# Reading a minibinder interface with an ImmA/IrrE family metallo-endopeptidase

The target is an ImmA/IrrE family metallo-endopeptidase from Xanthomonadaceae.

Target sequence: MDSYRRQQIEAKAQDMLNDAGVLALPINPMEIAKHLDIQVHAKPANSSGASGWLVRQGNDFAIIYATHIESPGFQNFSVAHELGHYCLDGHPEHIFKQSEQHASRGGFGSSDPIEREADYFASCLMMPKSLCKSIINKSGDGMAAVLSLAATCNTSLTAAALRYAEIGHLPTGFYNA

Starting binder: ELEELEYFYFNDDDDYYYFDDEDLENRELLKREVVDTYDDYGRRVRLVFDRYKVKGEIVFFLRIYRL

Predicted complex (target, then binder):
């Protein structure tokens, strides 16, 4: 995903927060969905590998999230992911091409660019750069900052680690050891 | 199934700094932090967070491994 697309996705997440009047951490994506008149429903255990679903019915939308992982951070991330599919350019056209329901299989194992964009949107929505920089600056660096970010944003430690790295990332110099 | 993700992090002191390949080859590992946890999809992962010194600057690498 190129730098221009990352900036577009981050801007979309910020717009969604501003439009909902959300100015403080932690971010509650279920309240944002409510502001958008999007119904949010929990799905009991028996997941087929999907963590969330976006459903379109006429002009209305609903989000379904899996509950087989009882962590609120996982569930919030799943809702934020589907909000990405709702608002990002090209996503509804792509995901609803064959059906009015889209099952999301997210994470590092996904090769689908659309799913990776929705993951990045969720990261930006749950951990907005402007709100998270003050946490990072106050908490030391490295893992200490990651722990503080996860606790304050109500996200997984993994999501916080990725966001910490993304916020501090410079445009050059990816290297593997 | 191993998935690896790495990032560079610079200290927040407003320095603009570029590292060439030689600079990064000469990096010095100062600290490694390892945490086993779960990702947002319920999979077990290992986070490896390295703190390096590169030309006098602090740089972080994040690696994520699927366990």
């Amino acid at each position: 995903m190129d730098s221009y697309r990352r900036q577009q996705i981050e801007a979309k997440a910020q717009d969604m927060l501003n439009d909902a009047g959300v100015l403080a951490l932690p971010i509650n994506p279920m309240e944002i969905a409510k502001h958008l008149d999007i119904q949010v429903h929990a799905k009991p255990a028996n997941s087929s590998g999907a963590s969330g679903w976006l459903v379109r019915q006429g002009n209305d939308f609903a989000i379904i999230y899996a509950t087989h992982i009882e962590s609120p951070g996982f569930q919030n991330f799943s809702v934020a992911h589907e909000l990405g599919h709702y608002c990002l350019d090209g996503h509804p056209e792509h995901i609803f091409k064959q059906s009015e329901q889209h099952a999301s299989r997210g994470g590092f194992g996904s090769s689908d660019p659309i799913e990776r964009e929705a993951d990045y949107f969720a990261s930006c929505l749950m951990m907005p750069k402007s709100l998270c920089k003050s946490i990072i600056n106050k908490s030391g660096d490295g893992m200490a900052a990651v722990l503080s970010l996860a606790a304050t944003c109500n996200t997984s430690l993994t999501a916080a680690a990725l966001r910490y790295a993304e916020i501090g990332h410079l445009p050059t110099g990816f290297y593997n050891a | 199934e191993l998935e690896e993700l790495e990032y560079f992090y610079f200290n927040d002191d407003d320095d603009y700094y570029y590292f060439d390949d030689e600079d990064l080859e000469n990096r010095e590992l100062l600290k490694r932090e390892v945490v086993d946890t779960y990702d947002d999809y319920g999979r077990r992962v290992r986070l490896v967070f390295d703190r390096y010194k590169v030309k006098g600057e602090i740089v972080f690498f994040l690696r994520i491994y699927r366990l």

All structures and binding outcomes here come from computation, and none has been measured.

## D39E and R43K

Binder D39 rests against target T158, while binder R43 grazes the target's G106–F108 loop. What follows from D39E and R43K, which both preserve charge?

Prediction: The variant ranks lower and is set aside. E39 gains a hydrogen bond to T158, and K43 has no lasting contact. The binder moves, losing hydrogen bonds from its Y38 backbone to T158 and its D40 to target S156, which may outweigh the gain.

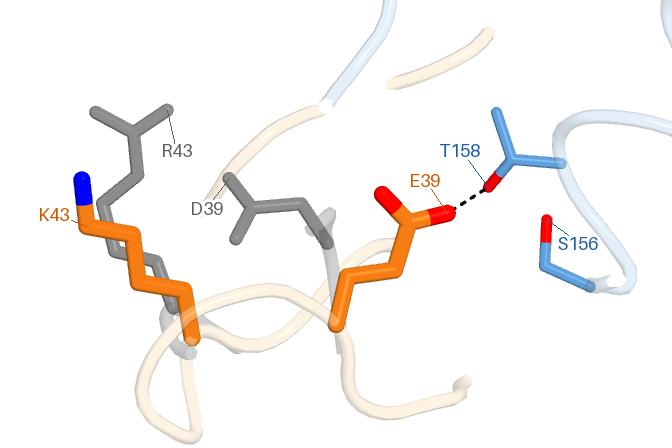
D39E and R43K near target S156 and T158, with the old binder overlaid on the new pose, old side chains gray, new ones orange and target residues blue. Each close-up shows one of several predicted models, with close polar atoms joined by dashes; only those that persist from model to model count as bonds in the text.

## E3Q and F49Y

Binder E3 touches target F108, and binder F49 lies against target G142, V146 and Y164. How does the starting design respond to E3Q with F49Y?

Prediction: Affinity falls sharply, so neither replacement stays. Q3 leaves F108, and Y49 trades V146 for target M143. A hydroxyl may suit this largely nonpolar patch poorly, though Q3 could share the blame.

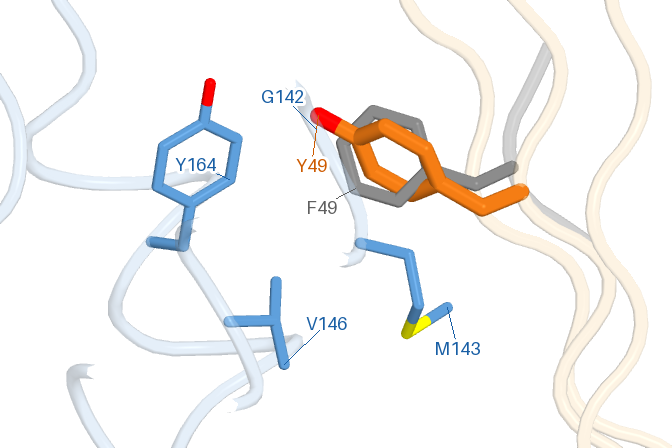
F49Y beside target G142, M143, V146 and Y164.

## F8S and Y41M

Binder F8 brushes target A165 and G168–L170. Binder Y41 contacts target S51, F77, G106 and G107 and hydrogen-bonds to D119. What do F8S and Y41M do?

Prediction: This pair ranks lower and is dropped. S8 only skims L170. M41 lies along target R105–G107 but loses S51, F77 and the D119 bond, suggesting that tyrosine's ring and hydroxyl both matter, although its effect is not isolated.

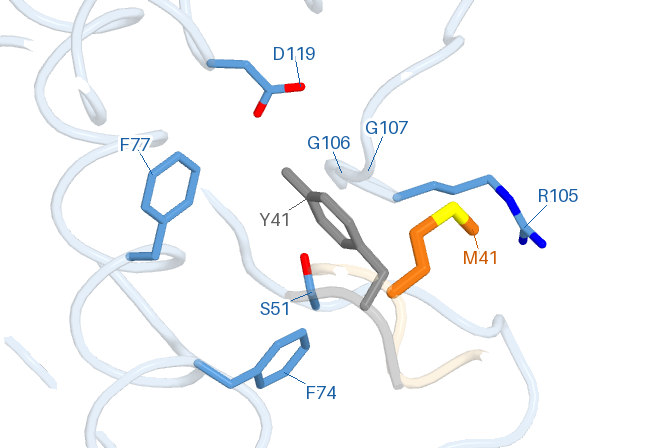
Y41M among target S51, F77, R105–G107 and D119.

## D14E

Binder D14, in a loop, has no consistent partner on the target. Does lengthening it with D14E matter?

Prediction: The ranking is essentially unchanged, and D14 stays. E14 finds no partner either, which probably explains the indifference.

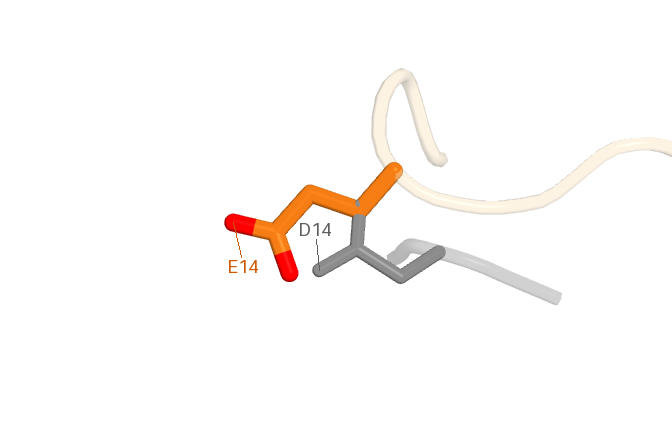
D14E, with no target residue near enough to draw.

## E33Q and L62F

Binder E33 touches target M143 and hydrogen-bonds to its backbone. Binder L62, on a strand, meets target A161 and L162. Where do E33Q and L62F lead?

Prediction: The variant is expected to bind much more weakly and is discarded. Q33 keeps the contact but loses the bond. F62 exchanges L162 for target F174 and forms backbone hydrogen bonds with G173 and Y175. The binder repositions, breaking its Y38 bond to target T158, perhaps to accommodate the ring.

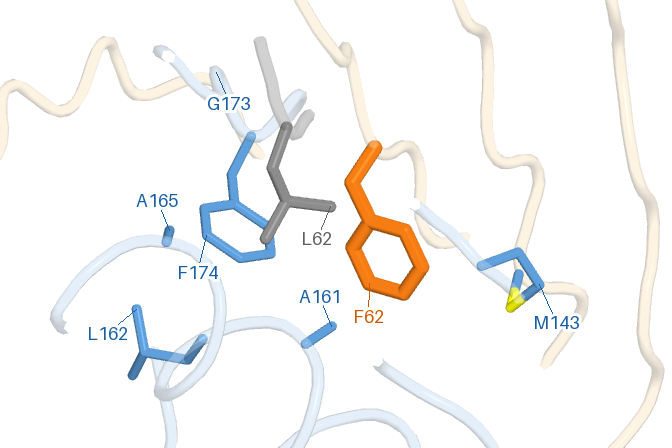
L62F near target A161, L162, G173 and F174.

## D40F

Binder D40, in a loop, touches target F77 and hydrogen-bonds to S156. What happens when D40F puts a large nonpolar ring here?

Prediction: Affinity falls, and D40 is retained. F40 contacts target F77, D119, T158, A159 and L162, and its backbone bonds to S51. Yet the S156 bond disappears and binder Y41 leaves S51, so the broader packing apparently fails to repay the disturbance.

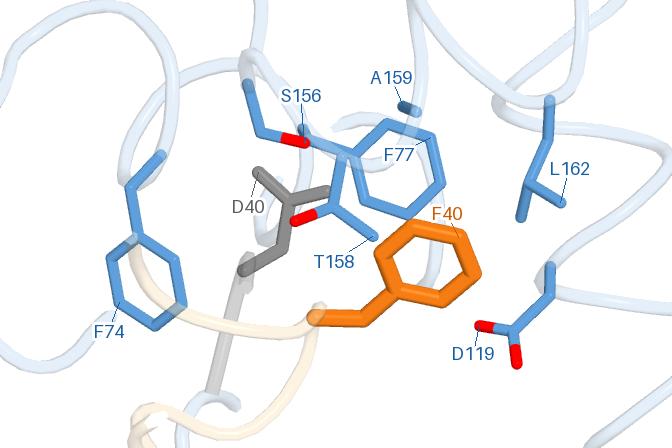
D40F amid target F77, D119, S156, T158 and L162.

## D21N

Binder D21 sits in the helix without a stable target contact. Does removing its charge through D21N make a difference?

Prediction: The two designs rank about level, so the replacement is not adopted. N21 merely grazes target F174, presumably too lightly to count.

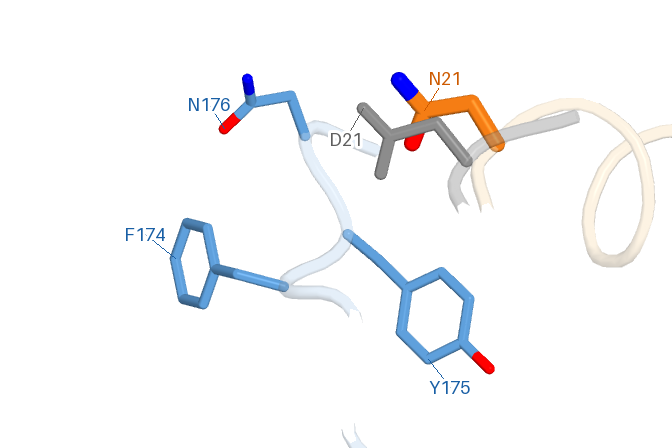
D21N near target F174, Y175 and N176.

## E33D and L62Y

Binder E33 still bonds to the target's M143 backbone, and binder L62 meets target A161 and L162. How do E33D and L62Y fare?

Prediction: They rank lower, leaving the starting design in place. D33 touches M143 without the bond, and Y62 keeps only A161. Binder L47 also loses target L157 and T158. Both variants at these positions suggest a preference for glutamate at 33, leucine at 62, or both.

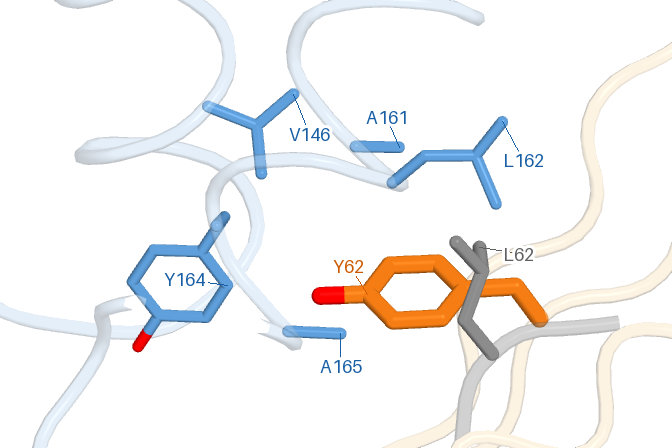
L62Y beside target A161, L162 and Y164.

## L47A

Binder L47 extends from a strand onto target L157 and T158. What comes of trimming it with L47A?

Prediction: Affinity drops steeply, and leucine stays. The variant cannot be placed reliably on the target, so its contacts are unknown. Leucine probably supplies a hydrophobic anchor that alanine is too short to provide.

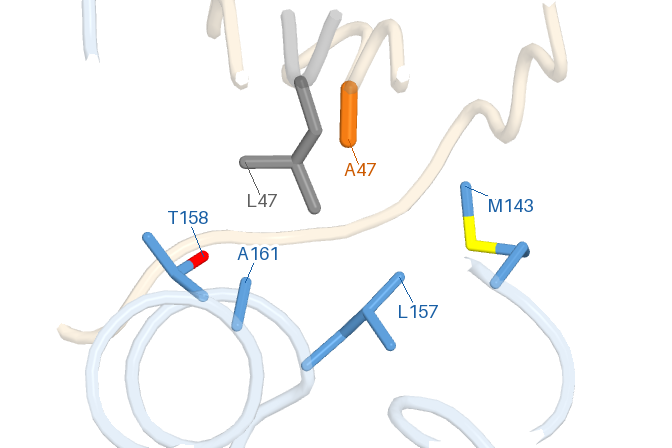
L47A with target M143, L157, T158 and A161.

## L24F and F49L

Binder L24, in the helix, makes no persistent contact, while binder F49 meets target G142, V146 and Y164. What is the effect of L24F with F49L?

Prediction: The variant ranks far higher and becomes the best design so far, carrying both replacements forward. F24 reaches target F174 and Y175, and L49 settles against G142 and M143. In the adjusted pose, binder N11 forms a backbone hydrogen bond with target H169, and binder D12 bonds to Y164. New aromatic packing, a smaller residue at 49, or both could be responsible.

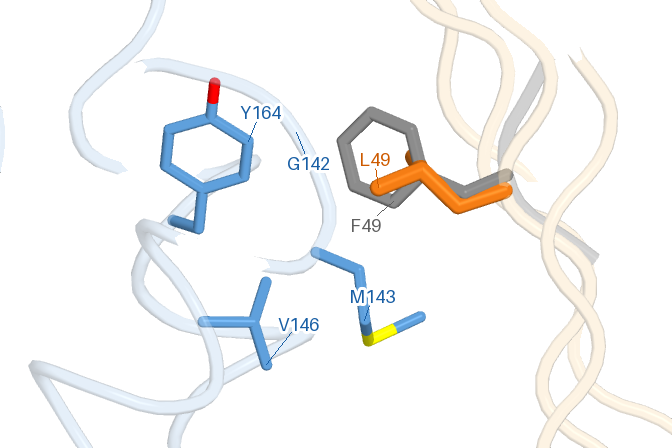
F49L beside target G142, M143, V146 and Y164.

## D12I

Binder D12 now touches and hydrogen-bonds to target Y164, close to the similarly charged target D141. How does D12I compare with the best design so far?

Prediction: It is expected to bind more tightly and is carried forward. I12 gives up the bond but nestles against target I136 and Y164. The likely benefits are nonpolar packing and relief of charge repulsion.

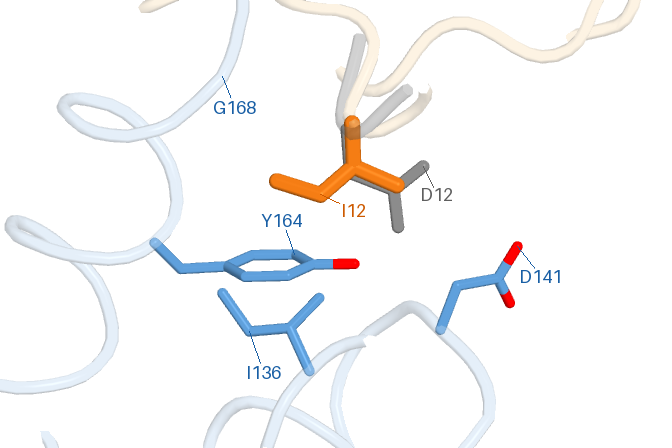
D12I among target I136, D141, Y164 and G168.

## F10M

Binder F10, on the first strand, covers target Y164, A165 and G168. What does the flexible side chain of F10M do here?

Prediction: The variant ranks much lower, so F10 remains. M10 loses A165, and the binder slides, separating its N11 from target H169 and its I12 from target I136. The flat ring may hold this whole stretch in position.

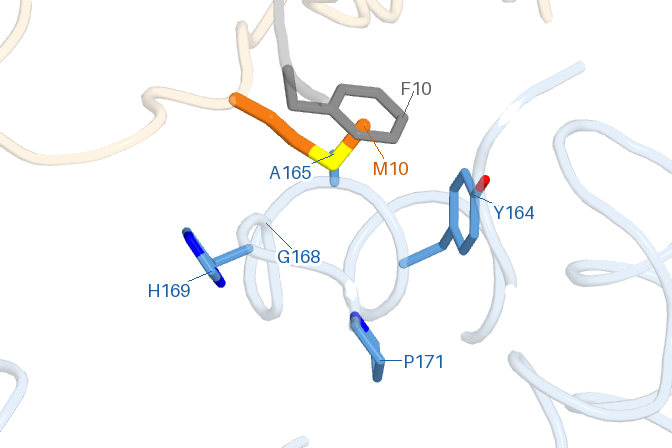
F10M near target Y164, A165, G168 and H169.

## V45L

Binder V45, on a strand, only skirts target F108 and T158. What does the extra carbon of V45L bring?

Prediction: Affinity falls, and valine is kept. L45 makes fuller contact with both residues, and binder E6 gains a salt bridge to target R116. However, binder D39 loses F108 and binder Y41 loses packing against target D119. Crowding is possible, but the contacts give no clear explanation.

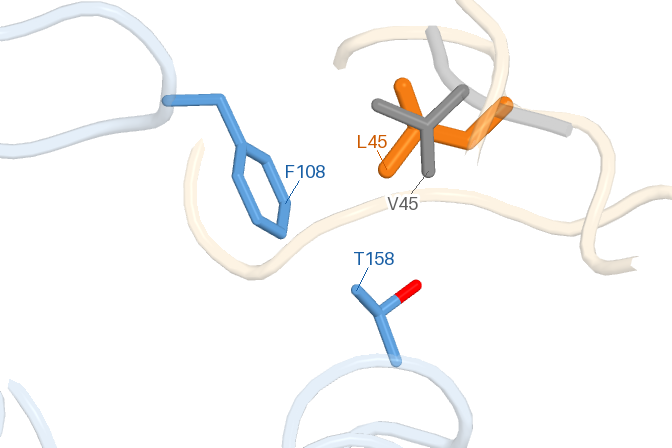
V45L beside target F108 and T158.

## F10N

Binder F10 again starts against target Y164, A165 and G168. How does the small, polar replacement F10N fare?

Prediction: Binding is modelled as far weaker, and the variant is dropped. N10 leaves that patch and only brushes target F174. Binder N11 loses its bond to target H169, and binder I12 loses target I136 and Y164. Together with methionine's result, this points to a need for the ring.

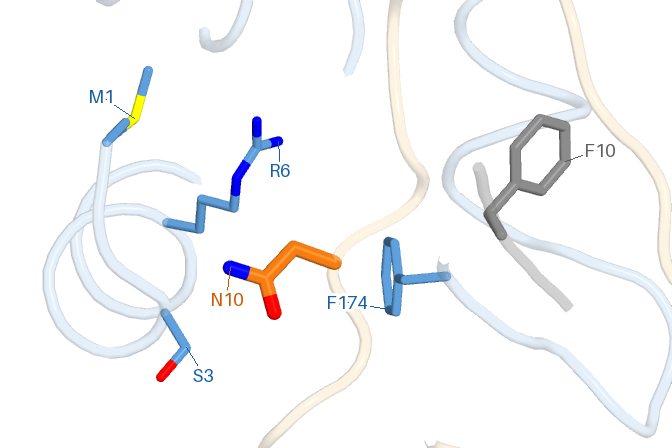
F10N with target M1, S3, R6 and F174, the old binder overlaid on the new pose.

## R43G and L47F

Binder R43 lightly touches target G106, and binder L47 rests on target L157 and T158. What results from R43G and L47F?

Prediction: The pair ranks lower and is not kept. G43 has no lasting contact, and F47 exchanges L157 for target A161. Binder V35 also loses L157. Given the alanine result, leucine may be the appropriate size, though glycine could also loosen its strand.

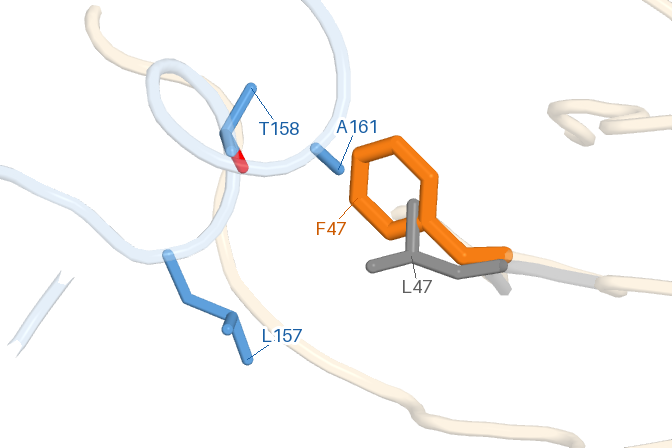
L47F beside target L157, T158 and A161.

## L5Y and F8Y

Binder L5 contacts target F108, and binder F8 now lies against target L162 and A165. What happens with L5Y and F8Y?

Prediction: Affinity declines, so neither is adopted. Y5 adds target G109, but Y8 loses L162, and binder I12 leaves target I136. Lost nonpolar packing may outweigh a new hydrogen bond from binder Y16 to target H169.

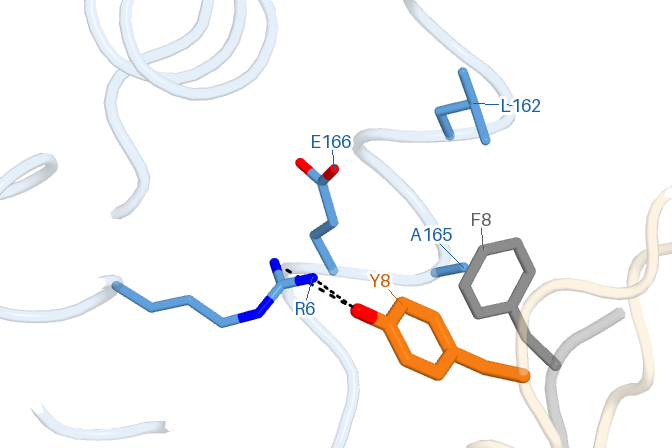
F8Y near target R6, L162, A165 and E166.

## What the predictions favor

The overall best design carries D12I, L24F and F49L and ranks far above the start, with a confidently modelled interface.

Final binder: ELEELEYFYFNIDDDYYYFDDEDFENRELLKREVVDTYDDYGRRVRLVLDRYKVKGEIVFFLRIYRL

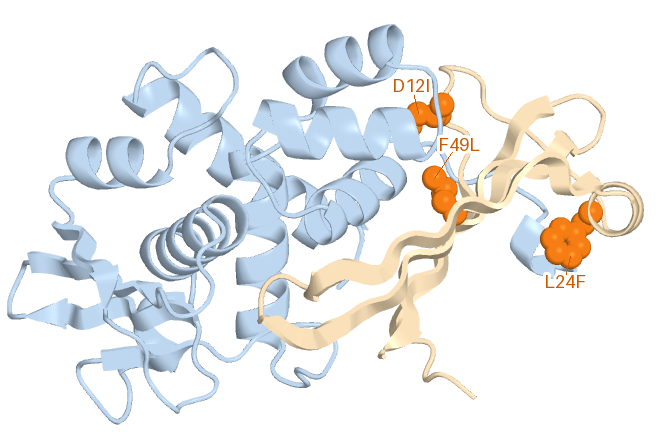
The final complex, with the target pale blue, the binder pale orange and the changed side chains as orange spheres.

The predictions favor nonpolar side chains of fitting shape. The clearest cases are binder F10 over target Y164, A165 and G168, binder I12 against target I136 and Y164, and binder L47 on target L157 and T158. Paired replacements also support binder F24 against target F174, with leucines at binder positions 49 and 62 facing target M143 and A161, respectively.

Polar contacts appear worth preserving around that core: binder D40 with target S156, binder Y41 with target H81 and D119, binder E33 with the target's M143 backbone, and the backbone bonds of binder N11 and Y38 to target H169 and T158.

The predictions argue against an acid at binder position 12, losing the ring at 10, shrinking 47, or adding bulk at 40 and 45. Less certainly, they disfavor rings at 47 and 62 and hydroxyls at 8 and 49. An added contact is a poor bargain when it displaces those already holding the binder in place.